The starting design was a helical minibinder of 82 residues that laid its third and fourth helices against a UPF0033 domain-containing protein from Sphingomonadaceae. All structures and outcomes described here came from computer prediction, and none was measured in an experiment.

Target sequence: MSGSPLLVDARGMRCPWPVLRVARAARQAGAGVTIHVVADDPAAPGELARLVAANGWSISPADTAIGRGSAITVPPRD

Starting binder sequence: SLARALVRAIKESIKTASPTARRILQRTLAEFRRTGDASRVFKLLSDLMVNELPEREWPQADAVFTVLIALVKQQEARRRRQ

Predicted structure:
């Protein structure tokens, strides 16, 4: 089951850096993690959707500790 | 053209890259030469960096990503017109 969400604060970062930081956080935390990300680059939502689709993850809007953002869920292992 | 600019950006970045970043960038260049597909190259570069390159070294690819993103958008726009 997922633990506490990991926060990725990507405010002020331009594409592709928000997406890569989310991908790294997911790799480091592993299966079952929920990642909260906040980014202000207009390109970030599309890039995050692409990352999520490519990996079979999920993404939904979320209120995070630092404001409105997205929750990305890496599904549990097998 | 953006394609030539991408090749130049990769080659210039390779000149000062750490050994791991150089290998990643060389593979990125080879994939672009083989396919010409900026979206595939973007995915490849991103995956290799996330999996193999420490975050502190990611700035070595900044110039490459700047050009690559522009080329991705250009290729997407061309497909919509076709």
């Amino acid at each position: 089951m997922s633990g506490s969400p990991l926060l990725v604060d990507a405010r002020g970062m331009r594409c592709p850096w928000p997406v890569l930081r989310v991908a790294r956080a997911a790799r480091q935390a592993g299966a079952g993690v929920t990642i909260h990300v906040v980014a202000d680059d207009p390109a970030a939502p599309g890039e995050l959707a692409r990352l999520v689709a490519a990996n079979g993850w999920s993404i939904s809007p979320a209120d995070t500790a630092i404001g409105r953002g997205s929750a990305i869920t890496v599904p549990p292992r097998d | 053209s953006l394609a030539r600019a991408l090749v130049r950006a990769i080659k210039e970045s390779i000149k000062t890259a750490s050994p791991t970043a150089r290998r990643i960038l060389q593979r990125t260049l080879a994939e672009f030469r083989r396919t010409g597909d900026a979206s595939r190259v973007f995915k490849l570069l991103s995956d290799l960096m996330v999996n193999e390159l420490p975050e502190r070294e990611w700035p070595q690819a900044d110039a490459v990503f700047t050009v690559l993103i522009a080329l991705v958008k250009q290729q997407e726009a061309r497909r919509r017109r076709q």

At the centre of the modelled interface, binder F42, M49, V50, W58 and F65 covered a nonpolar patch formed by target P16, W17, L20 and A23. Target arginines bordered this patch. Binder E55, D62 and E76 made salt bridges with target R14, R21 and R50, with E55 facing R21 and D62 facing R14, while binder N51 hydrogen-bonded to target R27. This design served as the first running best.

L53Y+E55D was predicted to weaken binding greatly. Binder L53, in the loop between the two contacting helices, had hydrogen-bonded through its backbone to target R24, and binder E55 had paired with target R21. Aspartate keeps the charge but has less reach, and tyrosine may have disturbed the loop. The mutant could not be placed reliably on the target, so its contacts were unknown.

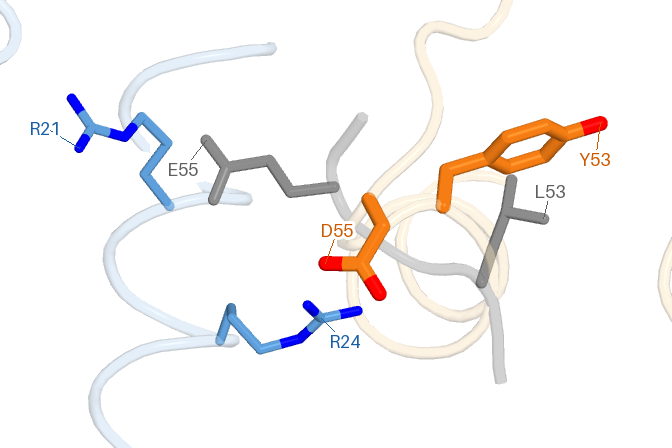
L53Y+E55D laid onto the earlier pose near target R21 and R24, with old side chains in gray, new ones in orange and target residues in blue. Here and below, any dashes link polar atoms that lie close in one sampled model; the discussion ignores those that don't recur across predictions.

With F42N+V50Q, predicted affinity fell steeply. On the third helix, binder F42 had rested on target P16, and binder V50 against target L20, A23, R24 and R27. No dependable bound arrangement emerged. Amides are costly to bury without hydrogen-bond partners, which may have made them poor substitutes for these nonpolar groups.

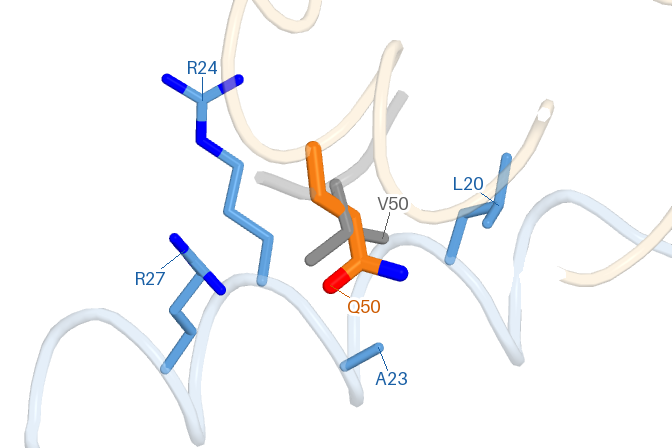
V50Q beside target L20, A23, R24 and R27.

N51Q+L53E was predicted to be severely damaging, and the binding geometry became uncertain. Lengthening binder N51 could have misplaced the amide that bonded to target R27. Glutamate at binder position 53 brought a complementary charge near target R24, but the original bond there had used the backbone, so the new side chain need not have faced the arginine.

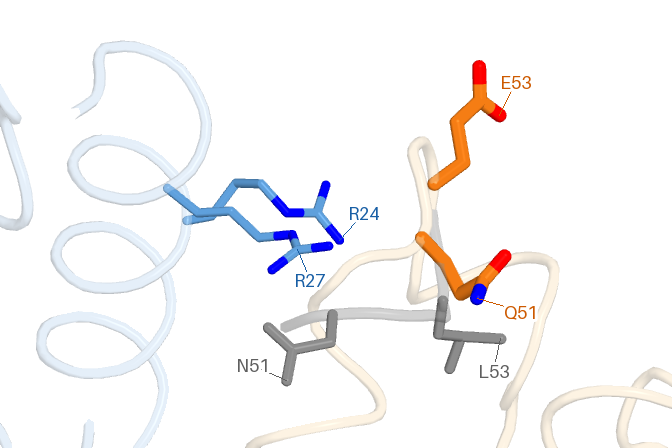
N51Q+L53E superimposed on the earlier pose, with target R24 and R27.

For V50W+L53W, predicted binding was much weaker. The compact binder V50 had sat close against the target helix, and its backbone, like that of L53, had bonded to target R24. Two indole rings probably needed more room than this close approach allowed, although there was no trustworthy complex to confirm it.

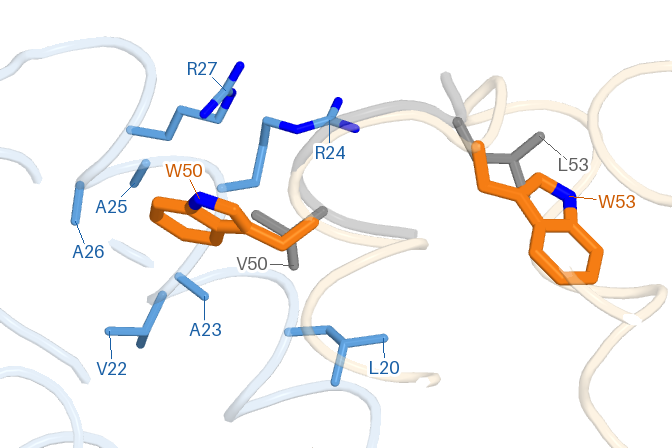
V50W+L53W placed on the earlier pose, alongside target L20 and V22 through R27.

M49D+E55W lowered predicted affinity sharply and left no well-defined pose. Binder M49 had lain against target W17, a surface ill suited to a short, charged aspartate. Tryptophan, in turn, could not replace the salt bridge from binder E55 to target R21. Either loss might have been responsible.

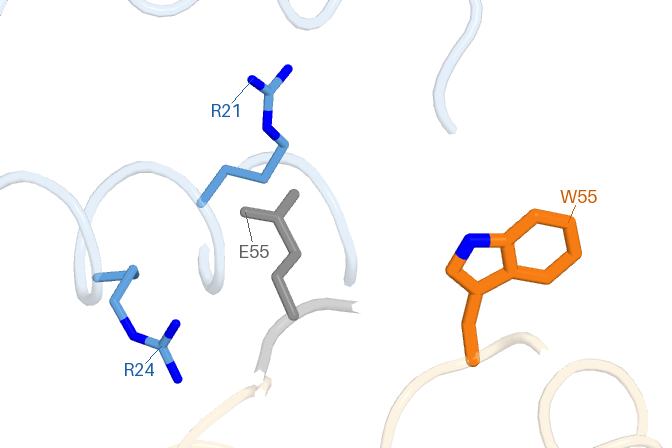
E55W overlaid on the earlier pose near target R21 and R24.

K43R+I69M was predicted to strengthen binding, and this design became the running best. Binder K43 had made no lasting contact, whereas arginine grazed target A54. Binder I69 had touched only target C15, and methionine reached both C15 and P16. Its longer, flexible chain may have followed this target loop more closely, but the contributions of the two mutations could not be separated.

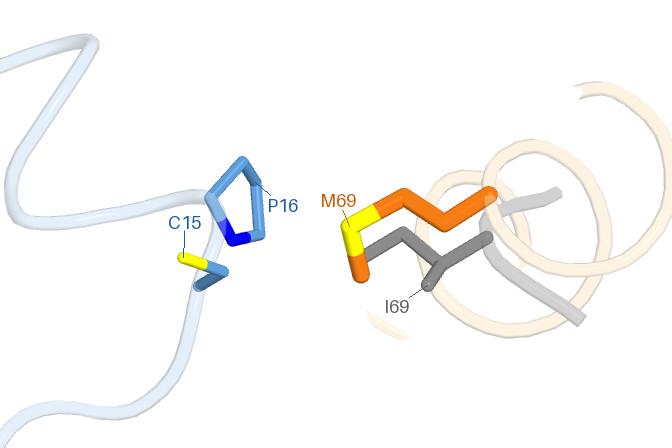
I69M next to target C15 and P16.

On that background, D62E+F65W was predicted to be damaging. Binder E62 kept the salt bridge to target R14 and the contact with W17, and binder W65 still covered target P16, W17 and L20. Elsewhere, binder M69 gained target E47, but binder F42, M49 and V50 lost target P16, W17 and L20, respectively. The larger side chains may have held their neighbours away from the nonpolar patch.

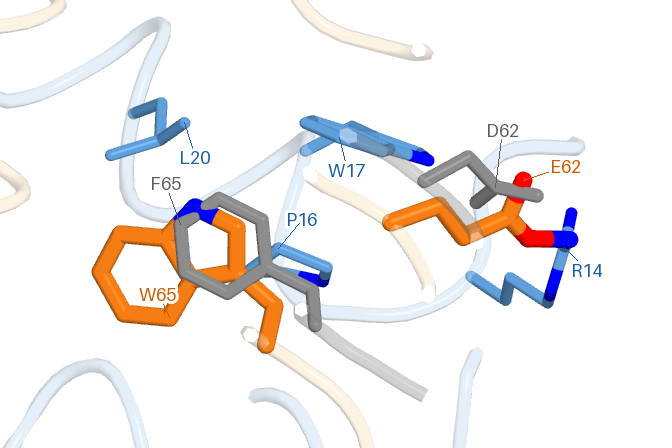
D62E+F65W among target R14, P16, W17 and L20.

Predicted affinity fell with E31L+A61L. Binder position 31, on the second helix, had no persistent target contact before or after, while the new L61 brushed target W17. Binder D62 traded its packing against W17 for a hydrogen bond, and binder V50 and M69 lost target L20 and C15, respectively. Added bulk beside W17 perhaps unsettled the existing fit.

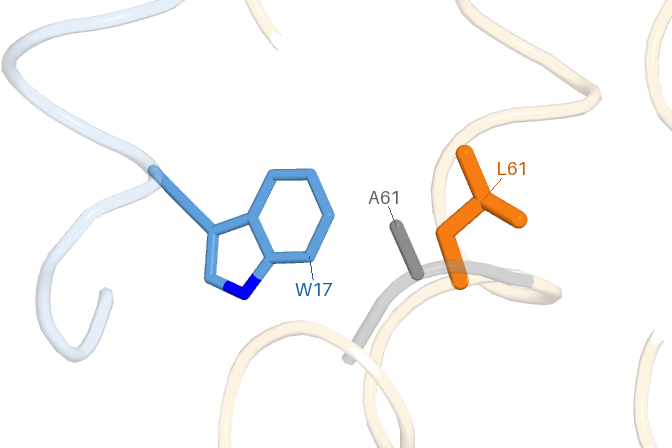
A61L beside target W17.

E55Y+D62Y was predicted to weaken binding drastically. The two binder carboxylates had paired with target R21 and R14, and neutral, bulky tyrosines could preserve neither salt bridge. Lost attraction and crowding were both plausible causes, but the mutant had no reliable pose from which to judge.

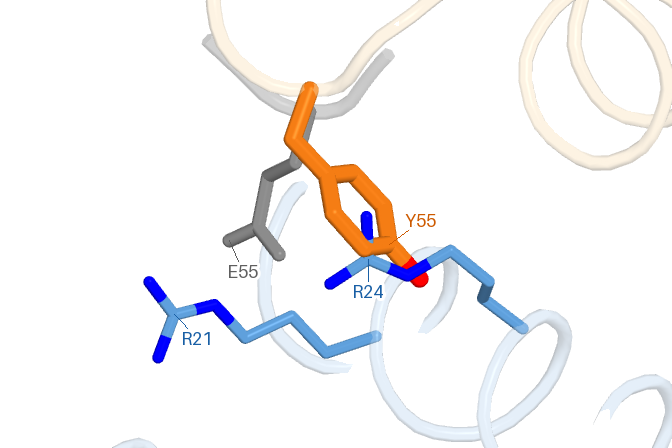
E55Y set onto the earlier pose, with target R21 and R24.

V50Q+F65W gave far weaker predicted binding and no credible complex. Binder V50 and F65 had both leaned on target L20, so the pair brought polarity and extra bulk to the same patch. Each mutation had already appeared in an unfavourable design, though neither had been tested alone.

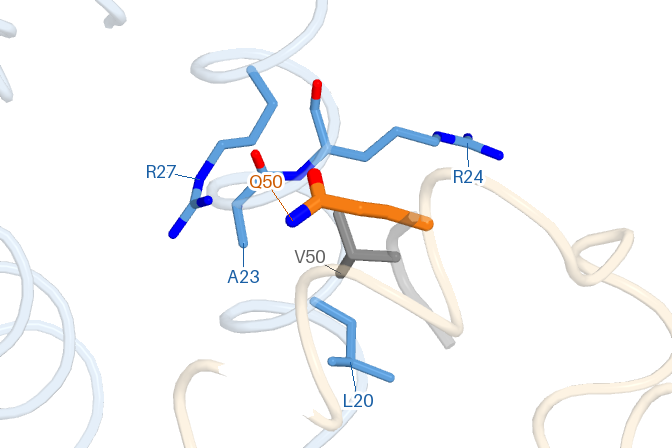
V50Q shown against target L20, A23, R24 and R27.

I10L+A70R was predicted to be tolerated, with essentially no change in binding. Neither binder position, one on the first helix and one on the fourth, engaged the target consistently in either form, which probably explained the indifference. The running best still carried only K43R+I69M.

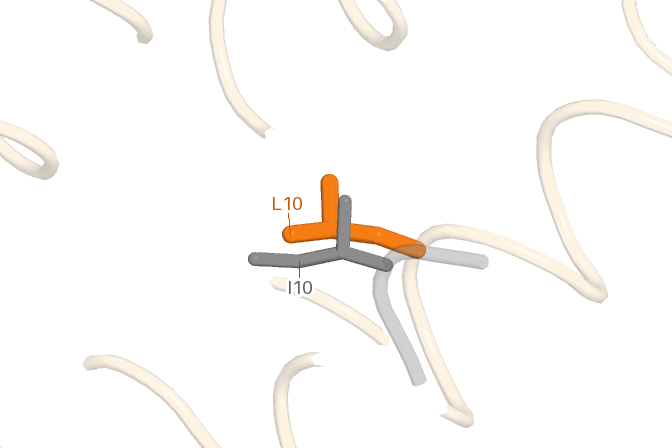
I10L, with no target residue near enough to be drawn.

With P59K+D62S, predicted affinity rose, and both mutations were carried forward. Binder K59 lay against target W17, where proline had made no stable contact; the methylene chain of lysine suits an aromatic face. Binder S62 gave up the salt bridge to target R14 and hydrogen-bonded to the backbone of target C15. The whole binder shifted: its F42 left target P16 for V19, R50 and L51, while its M49 and V50 lost target W17 and A23, respectively. The gain may have owed as much to this new seating as to either side chain.

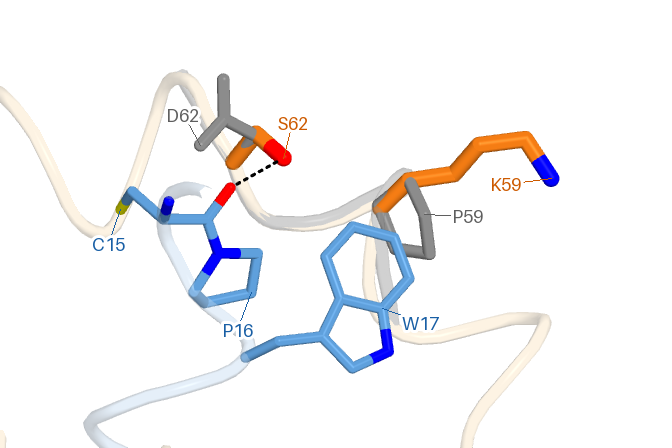
P59K+D62S near target C15, P16 and W17, with the old binder laid onto the new pose.

F42W+F65Y was predicted to weaken binding. Binder W42 retained target V19, R50 and L51 but lost A54, and binder Y65 added target W17. The backbone at binder V50 and L53 formed hydrogen bonds to target R24, yet binder E55 lost its salt bridge to that arginine and its hold on W17. The larger rings seemed to move the binder into a less favourable position.

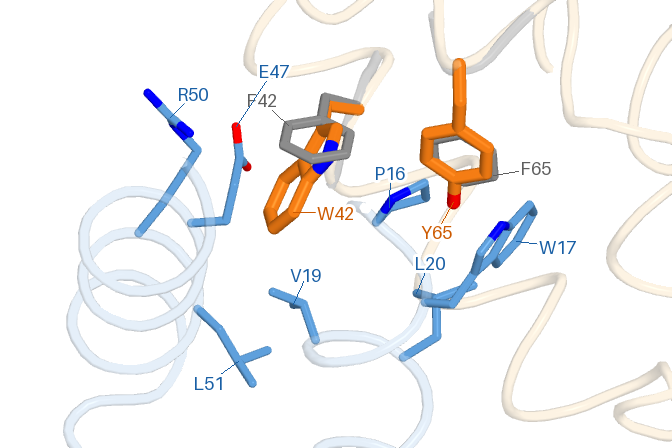
F42W+F65Y with target P16, W17, V19, L20, E47, R50 and L51, the old binder superimposed on the new pose.

F42L+V72I was predicted to be advantageous and gave the next running best. Binder L42 kept target R50 and L51 while giving up V19 and A54, and binder I72 rested on target R50 as valine had. Binder E76 lost its salt bridge to that arginine, and binder K73 moved against it despite their like charges. These contacts did not readily explain the gain.

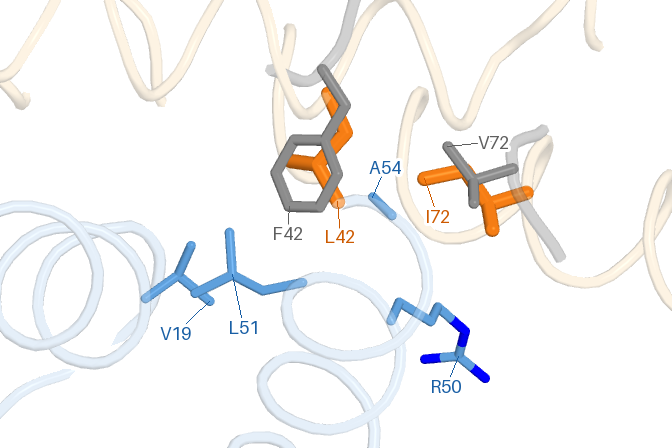
F42L+V72I facing target V19, R50, L51 and A54.

Predicted affinity fell a long way with E55I+I72W, and no convincing pose remained. In the running best, binder E55 bridged both target R21 and R24, besides touching target W17 and sharing a backbone-mediated hydrogen bond with it. Isoleucine offered the arginines no countercharge, and tryptophan at binder position 72 may also have crowded target R50.

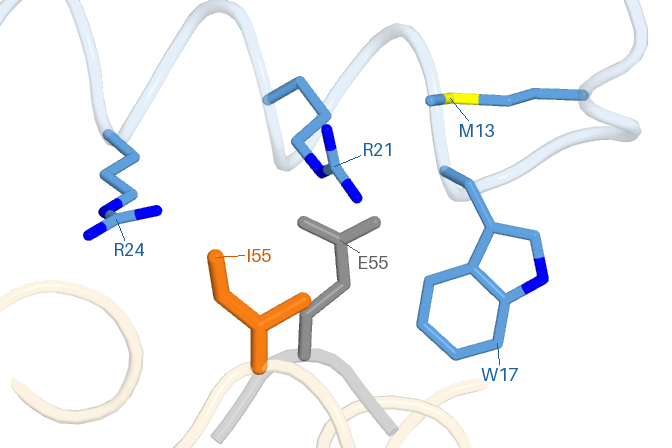
E55I among target M13, W17, R21 and R24.

E55F+K73W was predicted to be highly damaging, leaving the binder's placement unresolved. Replacing binder K73 removed a positive charge beside target R50, but phenylalanine at binder position 55 removed the partner of target R21 and R24. Aromatic rings can stack with arginine, yet here they apparently could not stand in for the salt bridges.

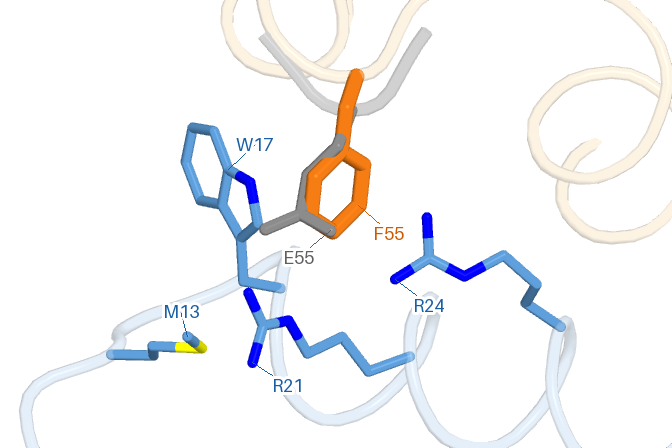
E55F laid onto the earlier pose, with target M13, W17, R21 and R24.

K59R+I72V left predicted binding about the same and was not retained. Binder R59 lay on target W17 as lysine had, and binder V72 still met target R50. Binder L42 lost target L51, and binder E55 changed how it hydrogen-bonded to W17. The tolerated return to valine hinted that F42L had mattered more than V72I earlier, though K59R could have masked a loss.

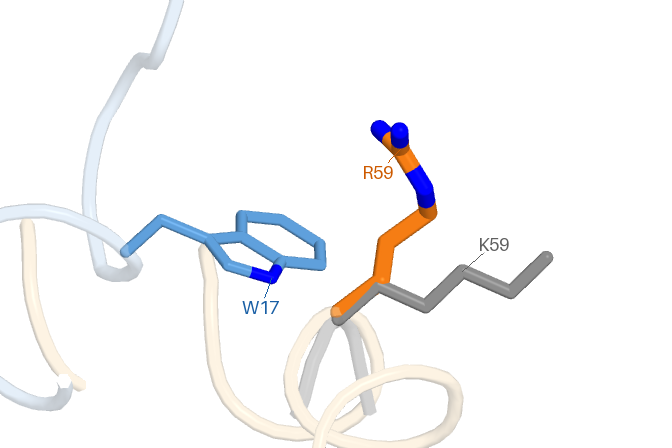
K59R against target W17.

For L42H+M69I, predicted binding was far weaker. Binder H42 made no sustained contact where leucine had met target R50 and L51. Binder M69 had spanned target V19, E47 and R50, whereas isoleucine only skimmed P16. Binder R43 also lost target A54 and N55, although binder E55 and F65 gained packing on target R21 and W17, respectively. A more polar ring and a shorter, branched chain appeared to loosen one side of the interface.

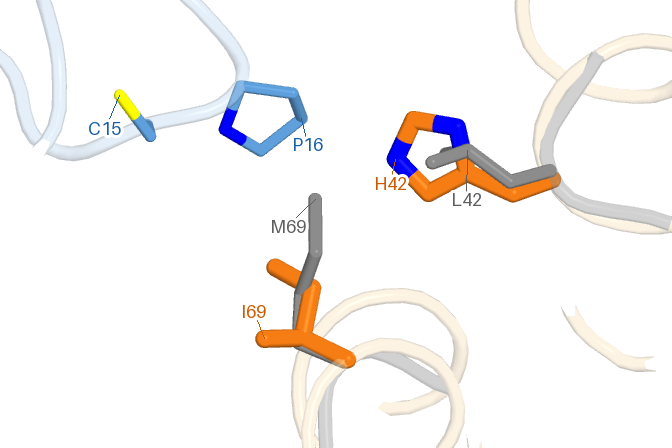
L42H+M69I near target C15 and P16, with the old binder overlaid on the new pose.

The best design overall was therefore F42L+K43R+P59K+D62S+I69M+V72I. It had a confidently modelled interface and was predicted to bind far more strongly than the starting design.

Final binder sequence: SLARALVRAIKESIKTASPTARRILQRTLAEFRRTGDASRVLRLLSDLMVNELPEREWKQASAVFTVLMALIKQQEARRRRQ

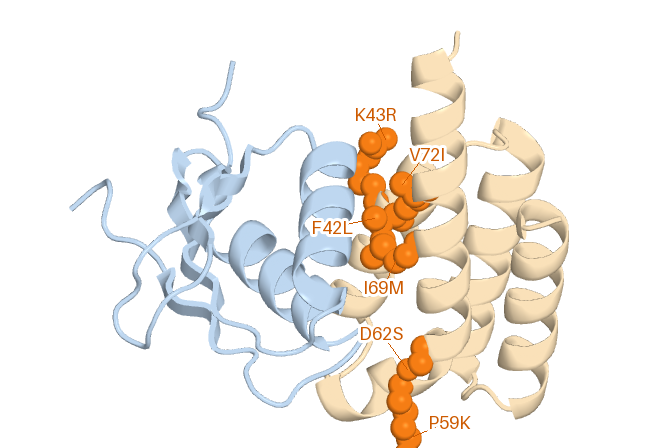
The final complex, with the target in pale blue, the binder in pale orange and side chains that differ from the start as orange spheres.

The predictions favoured a binder that covered the target's P16, W17 and L20 patch with closely fitting nonpolar groups: methionine at binder position 49, a compact valine at 50, tryptophan at 58 and phenylalanine at 65. The case for W58 rested on contacts alone, since it was never mutated. Beside this core, they favoured glutamate at binder position 55, facing target R21 and R24. Every replacement there, even aspartate, accompanied a large predicted loss, although always alongside a second mutation. Binder N51 supplied a hydrogen bond to target R27.

Near target W17, the preferred combination was lysine or arginine at binder position 59 with a small serine at 62, and the salt bridge to target R14 was dispensable. Toward the target helix running from E47 to N55, the predictions favoured binder leucine at 42, arginine at 43, a flexible methionine at 69, and isoleucine or valine at 72. With the same caution about paired mutations, they argued against polar side chains at binder positions 42, 49 and 50, larger rings at 42 and 65, added bulk at 50, 61 and 62, replacement of the loop residue L53, and loss of the glutamate at 55.